# Design review: a nanobody against bacterial small ribosomal subunit protein bS16

Target sequence: MLTIRLSRIGKKKKPYYRVVVIERTRPRDGRVKEAVGTYDPLKKPAEIKLDAERIKHWIGLGAQPSDTVRSFLRQQKIA

Starting nanobody, numbered sequentially along the chain: QVQLVESGGGLVQAGDSLRLACAASGITGGLLTRGWFRQAPGKEREYIARINWIGGSAYYADSVKGRYTISRDNAKNTAYLQMNSLKPEDTANYYCAASDYDDGGPRPSDYDYWGQGTQVTVSS

The predicted pose of the binder on its target:
């Protein structure tokens, strides 16, 4: 199952995330197909950067956004 | 430092309702899944419910589906567990938990932060 979800890359006290397209088999166990954005929850306001063209491409191929990513897409009027 | 503090536990009668709260403090921007577990004496910790913090989707263990509701108040950084139609079998210490991942599942190992627990006792 192909998904678009957050992948944590920050250290213990510094949460920071990539938005990745991944072939999901287990929560932390999958091959990243592409990094298509970032999320920095510690910025004020929180910083959401998305590559709309790449995300639309992967959704067109059947990738399913997670609940979090779906919320981001609505906020930025991408889907 | 992240701290999770549960409240709202107590002694109630079968059929009653209770509302638990879990307030988070510290650097909470990475607490993307919040959940509830419970543990009765001599038993393993049991998954109850979880909520995706940003998107709001809620998930429930079959044992409580239809009786319990998890919700969130993002402004107060607080998750809630509304427990209705309580039974003596619901007697347990209830724990709030949070994960750095937005897809935290039903396993305790999916969660990185835990509260101290609040006791719920349901008498017949």
């Amino acid at each position: 199952m192909l998904t678009i979800r957050l992948s944590r890359i920050g250290k213990k006290k510094k949460p920071y995330y990539r938005v990745v397209v991944i072939e999901r088999t287990r929560p932390r166990d999958g091959r990243v197909k592409e990094a298509v954005g970032t999320y920095d929850p510690l910025k004020k306001p929180a910083e959401i950067k998305l590559d709309a063209e790449r995300i639309k491409h992967w959704i067109g191929l059947g990738a399913q956004p997670s609940d979090t990513v779906r919320s981001f897409l609505r906020q930025q009027k991408i889907a | 430092q992240v701290q999770l503090v549960e409240s709202g536990g107590g002694l109630v009668q079968a059929g009653d309702s209770l509302r638990l709260a879990c307030a988070a403090s510290g650097i909470t921007g990475g607490l993307l899944t919040r959940g509830w577990f419970r543990q009765a004496p001599g038993k393993e910790r049991e998954y109850i419910a979880r909520i995706n913090w940003i998107g709001g989707s809620a998930y429930y263990a079959d044992s409580v589906k239809g009786r319990y509701t998890i919700s969130r108040d993002n402004a107060k950084n607080t998750a809630y567990l509304q427990m209705n139609s309580l039974k003596p079998e619901d007697t347990a210490n209830y724990y709030c938990a949070a994960s750095d991942y937005d897809d935290g599942g039903p396993r305790p190992s999916d969660y990185d932060y835990w509260g101290q627990g609040t006791q719920v006792t349901v008498s017949s």

All structures and binding outcomes here were estimated computationally, and none was measured.

## 1. N52Q

Binder N52, in CDR2, lay against target D67 and hydrogen-bonded to target T68. N52Q was a poorer predicted binder than its parent, the starting design. It could not be placed reliably on the target, perhaps because the longer amide no longer fitted.

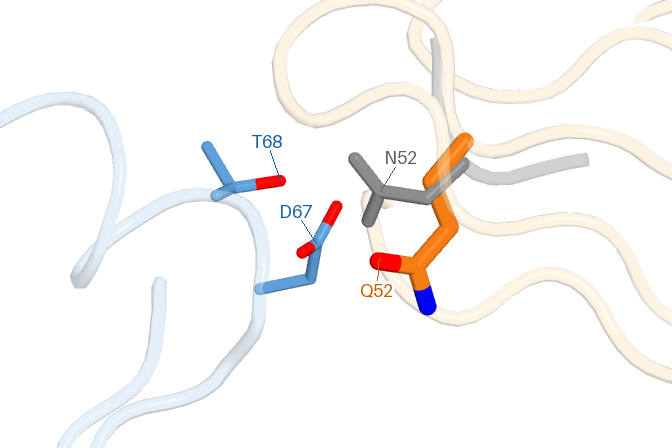
N52Q beside target D67 and T68, with the old side chain gray, the new one orange and target residues blue. Throughout, dashed lines are the polar contacts of just the one model drawn; the description keeps to bonds found in a majority of the models.

## 2. I54N and D100W

Binder I54, in CDR2, contacted target Y39, T68 and F72. Binder D100, in CDR3, formed a salt bridge with target R8 and a backbone hydrogen bond to target Y17. I54N with D100W was expected to reduce affinity sharply. No dependable pose emerged. A polar amide may have suited the aromatic patch poorly, but either edit could have been responsible.

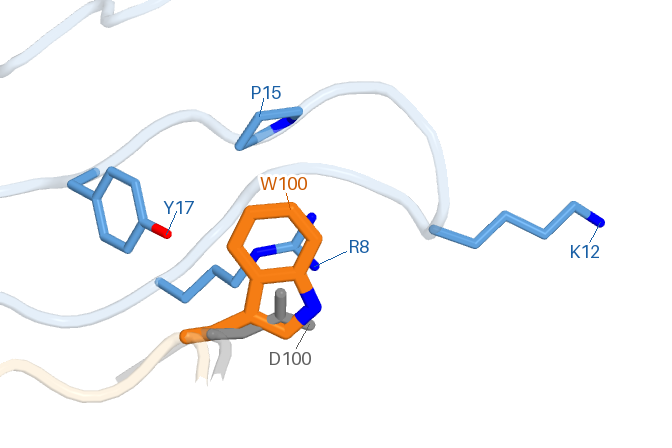
D100W overlaid on the parent's pose, with target R8, K12, P15 and Y17.

## 3. I54F and G56D

I54F enlarged the side chain facing target Y39, T68 and F72, while G56D replaced a glycine whose backbone bonded to target D67. The variant was far inferior by the score, and its placement was uncertain. Repulsion between the new aspartate and target D67 was one plausible cause.

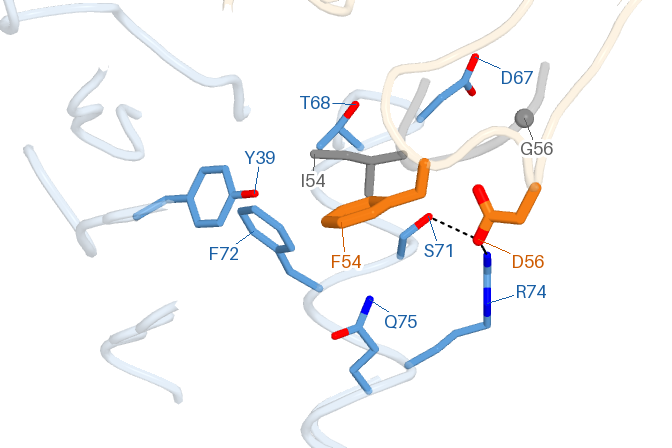
I54F and G56D with nearby target residues, including Y39, D67, T68 and F72.

## 4. G30N and I54F

G30N changed a CDR1 glycine whose backbone bonded to target Y17, and I54F again changed the residue on the aromatic patch. This was a far better predicted binder and became the parent.

Binder N30 rested against target P15 and Y17. Binder F54 kept isoleucine's partners and added a backbone hydrogen bond to target S71. Elsewhere, binder G29 gained a backbone bond to target Y39, and binder D102 gained a bond to the target L6 backbone while losing its packing against target T68. Phenylalanine may have filled the patch more fully, although neither edit was tested alone. The result also cast suspicion on G56D in variant 3.

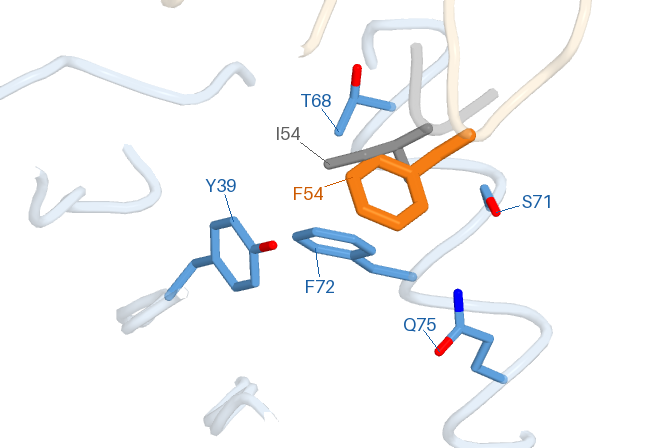
I54F among target Y39, T68, S71, F72 and Q75.

## 5. F54I and D100S

F54I restored isoleucine at the aromatic patch, and D100S replaced the acid paired with target R8. The predicted effect was strongly negative. Binder I54 lacked the bond to target S71, and binder S100 offered target R8 a hydrogen bond in place of packing and a salt bridge. Either loss could have mattered.

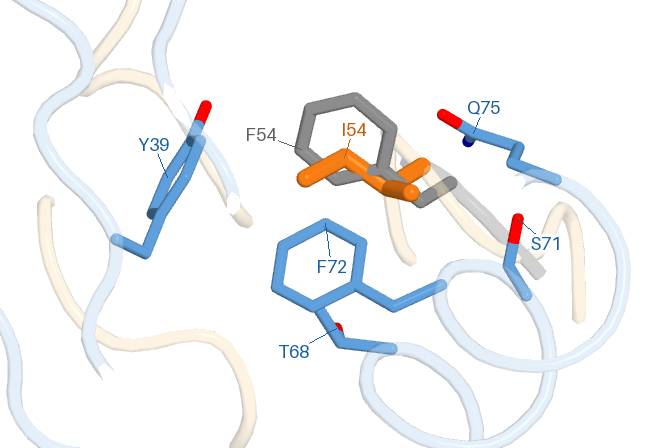
F54I among target Y39, T68, S71, F72 and Q75.

## 6. G29D

Binder G29, in CDR1, hydrogen-bonded to target Y39 through its backbone. G29D was expected to hurt considerably. The aspartate kept that bond and reached target P41, but binder I27 lost contact with target L42, and binder N52 lost its bond to target T68. Accommodating a side chain here may have shifted the neighboring loops.

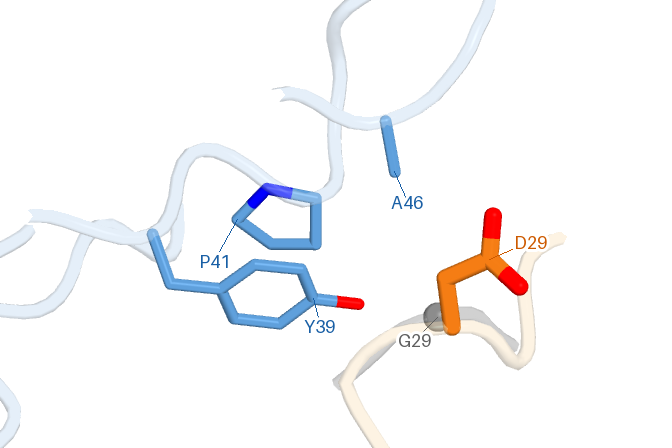
G29D near target Y39, P41 and A46.

## 7. G29M and D100P

G29M changed the same glycine beside target Y39, while D100P replaced the partner of target R8 and Y17. The pair was inferior to the parent by the score. Both backbone bonds survived, with binder M29 touching target P41 and binder P100 touching target R8. The salt bridge disappeared, and binder R107 approached the like-charged target R28. That repulsion or altered loop geometry could have contributed.

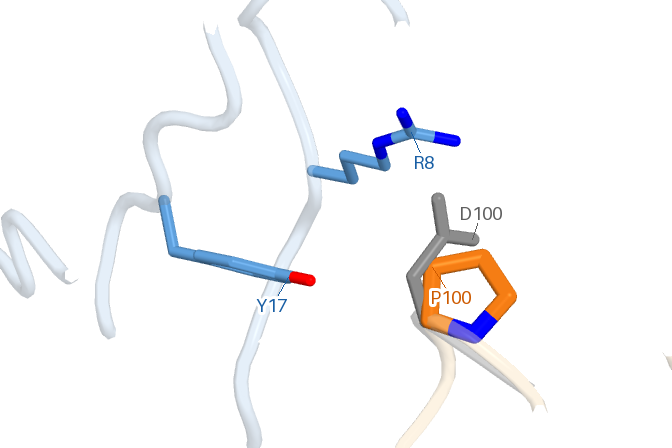
D100P beside target R8 and Y17.

## 8. N30K and F54Y

N30K put a positive charge where asparagine had met target P15 and Y17, and F54Y added a hydroxyl to the ring against target Y39, T68 and F72. The variant was a much poorer predicted binder, with no trustworthy pose. Lysine may have been unwelcome near the target's basic loop, or the hydroxyl costly to bury.

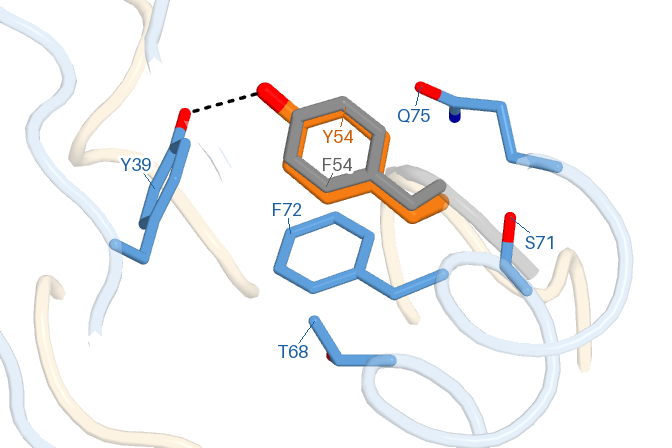
F54Y among target Y39, T68, S71, F72 and Q75.

## 9. G55A

Binder G55, in CDR2, only grazed target D67 and S71. G55A was expected to reduce affinity substantially. The alanine contacted target D67, which gained a hydrogen bond from binder Y59 but lost those from the backbones of binder G56 and S57. Binder D102 also lost its bond to target L6. The methyl group apparently disturbed this parent beyond CDR2, though which change mattered was unclear.

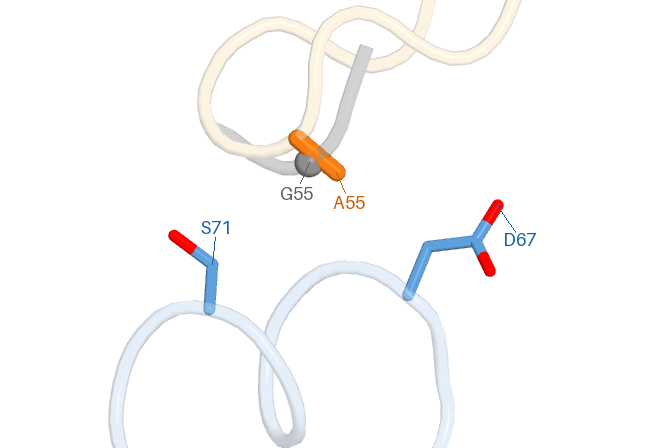
G55A beside target D67 and S71.

## 10. I27D and D100N

I27D replaced the CDR1 residue lying against target L42, and D100N neutralized the acid facing target R8. The predicted effect was markedly negative, and the modelled complex was too uncertain to interpret. Placing a charge against leucine was a possible cost, inseparable here from the CDR3 edit.

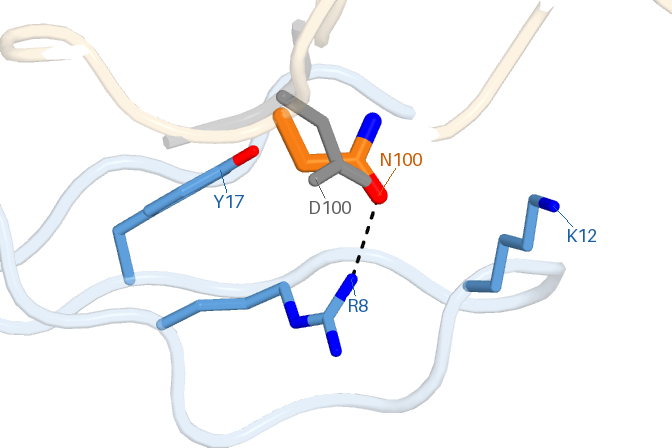
D100N near target R8, K12 and Y17.

## 11. F54W and D102S

F54W enlarged the ring on the aromatic patch. D102S shortened a CDR3 residue that hydrogen-bonded to target S66, T68 and the L6 backbone. Together they were expected to hurt greatly. No reliable binding geometry was found. Tryptophan may have been too bulky, or serine too short to sustain that polar network.

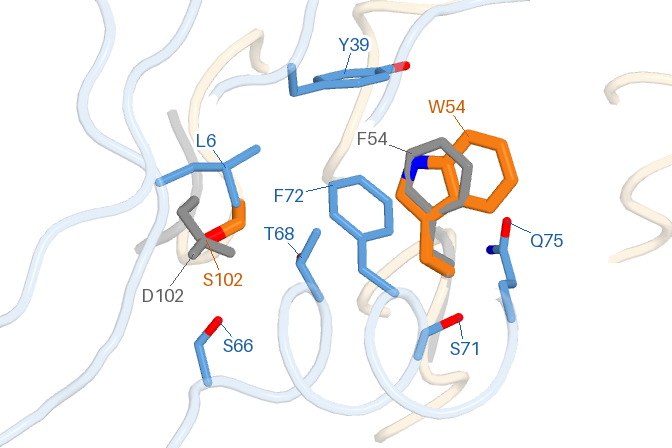
F54W and D102S overlaid on the parent's pose, with target residues including L6, Y39, S66, T68 and F72.

## 12. Y101E

Binder Y101, in CDR3, had touched target R8 and R28 in the starting design but had no consistent partner in the parent. Y101E was expected to enhance affinity and was carried forward. The glutamate made no stable contact either, so direct contacts did not explain the gain. Longer-range attraction to the target's arginines was a possibility.

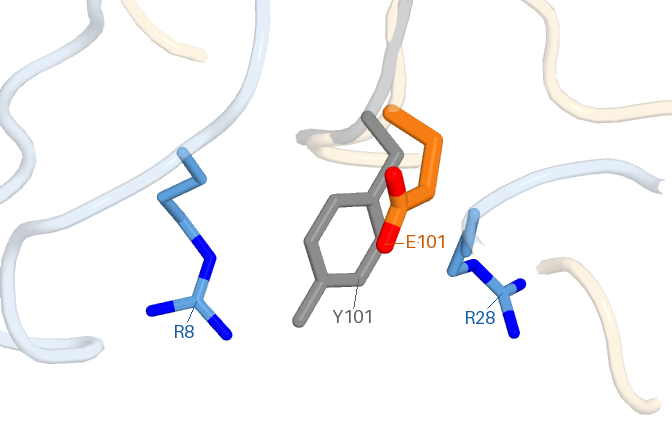
Y101E with target R8 and R28.

## 13. G29D and N30G

G29D altered the glycine bonded to target Y39, and N30G removed the side chain against target P15 and Y17. The variant was far inferior to its new parent by the score. Both backbone bonds persisted and binder D29 met target P41, but position 30 lost its packing and binder L32 left target L6. Given variant 6, G29D was the likelier cause.

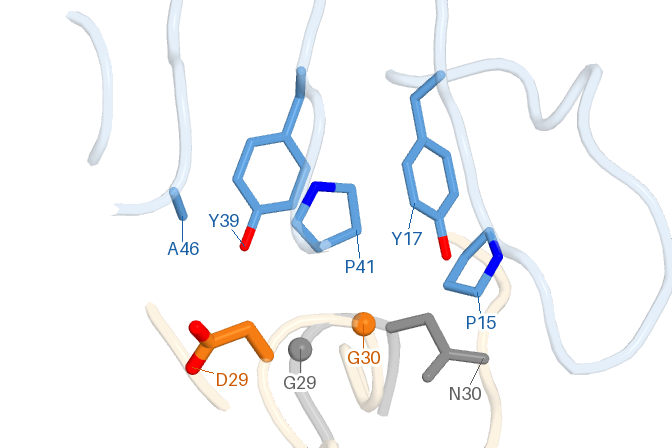
N30G and G29D near target P15, Y17, Y39, P41 and A46.

## 14. D100W

In this parent, binder D100 formed salt bridges with target R8 and K12. D100W alone gave a much poorer predicted binder. Tryptophan lay against target R8 and P15 and kept the backbone bond to target Y17, while binder S57 lost its packing against target D67. The large, rigid ring may have fitted too poorly to repay the lost charge pairs.

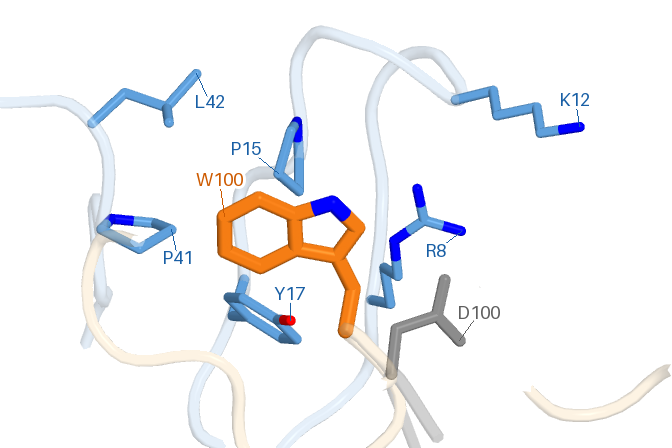
D100W among target R8, K12, P15, Y17, P41 and L42.

## 15. N30G and G55A

N30G removed the side chain touching target P15 and Y17, and G55A added a methyl where glycine had skimmed target D67 and S71. The predicted effect was about neutral, and the parent was retained. CDR2 again lost its backbone bonds to target D67, so that loss alone could not explain variant 9. This time binder D102 kept its bond to target L6, while binder I27 and D100 gained packing against target P15 and R8, respectively, which may have compensated.

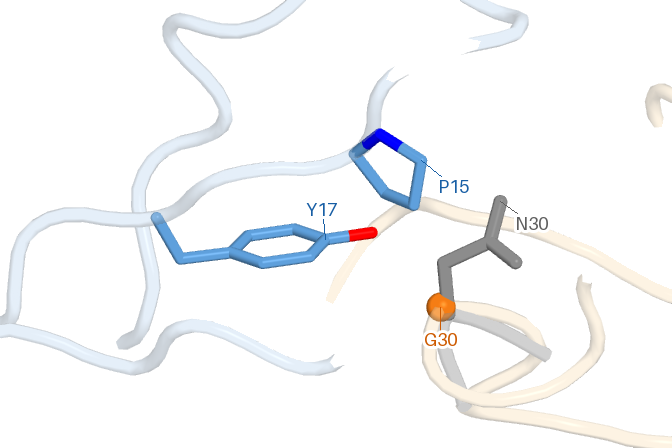
N30G beside target P15 and Y17.

## 16. N30G and D100L

N30G again trimmed the residue against target P15 and Y17, while D100L replaced the acid bridging target R8 and K12. The pair was superior by the score, and both edits were kept.

Both positions retained their backbone bonds to target Y17, and binder L100 nestled against target R8, K12 and P15. Binder E101 now formed the salt bridge with target R8, and binder Y113 bonded to the target K12 backbone. Leucine plausibly suited the proline and the aliphatic stems of the basic side chains while its neighbor supplied the charge, although its contribution was not isolated.

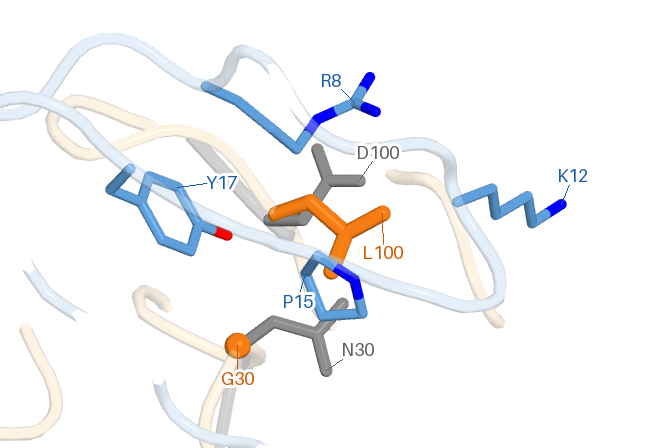
D100L and N30G with target R8, K12, P15 and Y17.

## The resulting design and what the target favored

Variant 16 was the best overall and a far better predicted binder than the start, with a confidently modelled interface. It carried I54F, D100L and Y101E, with position 30 back at glycine.

Final sequence: QVQLVESGGGLVQAGDSLRLACAASGITGGLLTRGWFRQAPGKEREYIARINWFGGSAYYADSVKGRYTISRDNAKNTAYLQMNSLKPEDTANYYCAASLEDDGGPRPSDYDYWGQGTQVTVSS

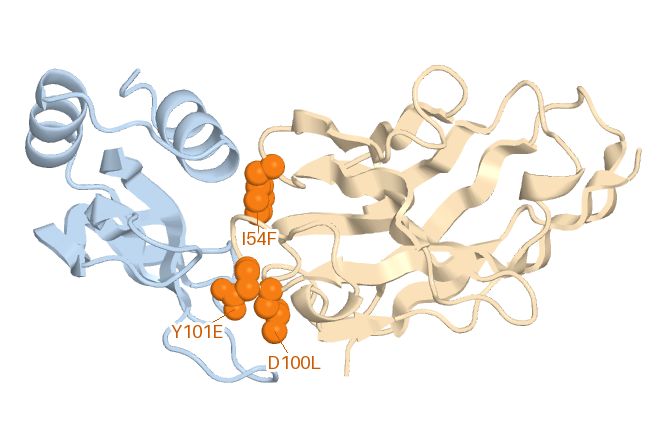
The final complex, with the target pale blue, the binder pale orange and side chains differing from the start as orange spheres.

In CDR2, the predictions favored designs with phenylalanine at binder position 54, against target Y39, T68 and F72. Binder N52, G56 and S57 held target D67 through hydrogen bonds. In CDR3, they favored leucine at 100 beside glutamate at 101, providing packing and countercharge for the target's basic surface, with binder D102 retained against target L6, S66 and T68. In CDR1, they favored glycine at 29 and accepted glycine or asparagine at 30, whose backbones bonded to target Y39 and Y17, flanked by hydrophobic binder I27 and L32.

The clearest edits to avoid were N52Q, G29D and D100W, each predicted to hurt alone, while the cost of G55A depended on context. Acids at binder positions 27 and 56, lysine at 30, serine at 102, asparagine, tyrosine or tryptophan at 54, and serine, proline or asparagine at 100 appeared only in unfavorable pairs, so the evidence against each was weaker.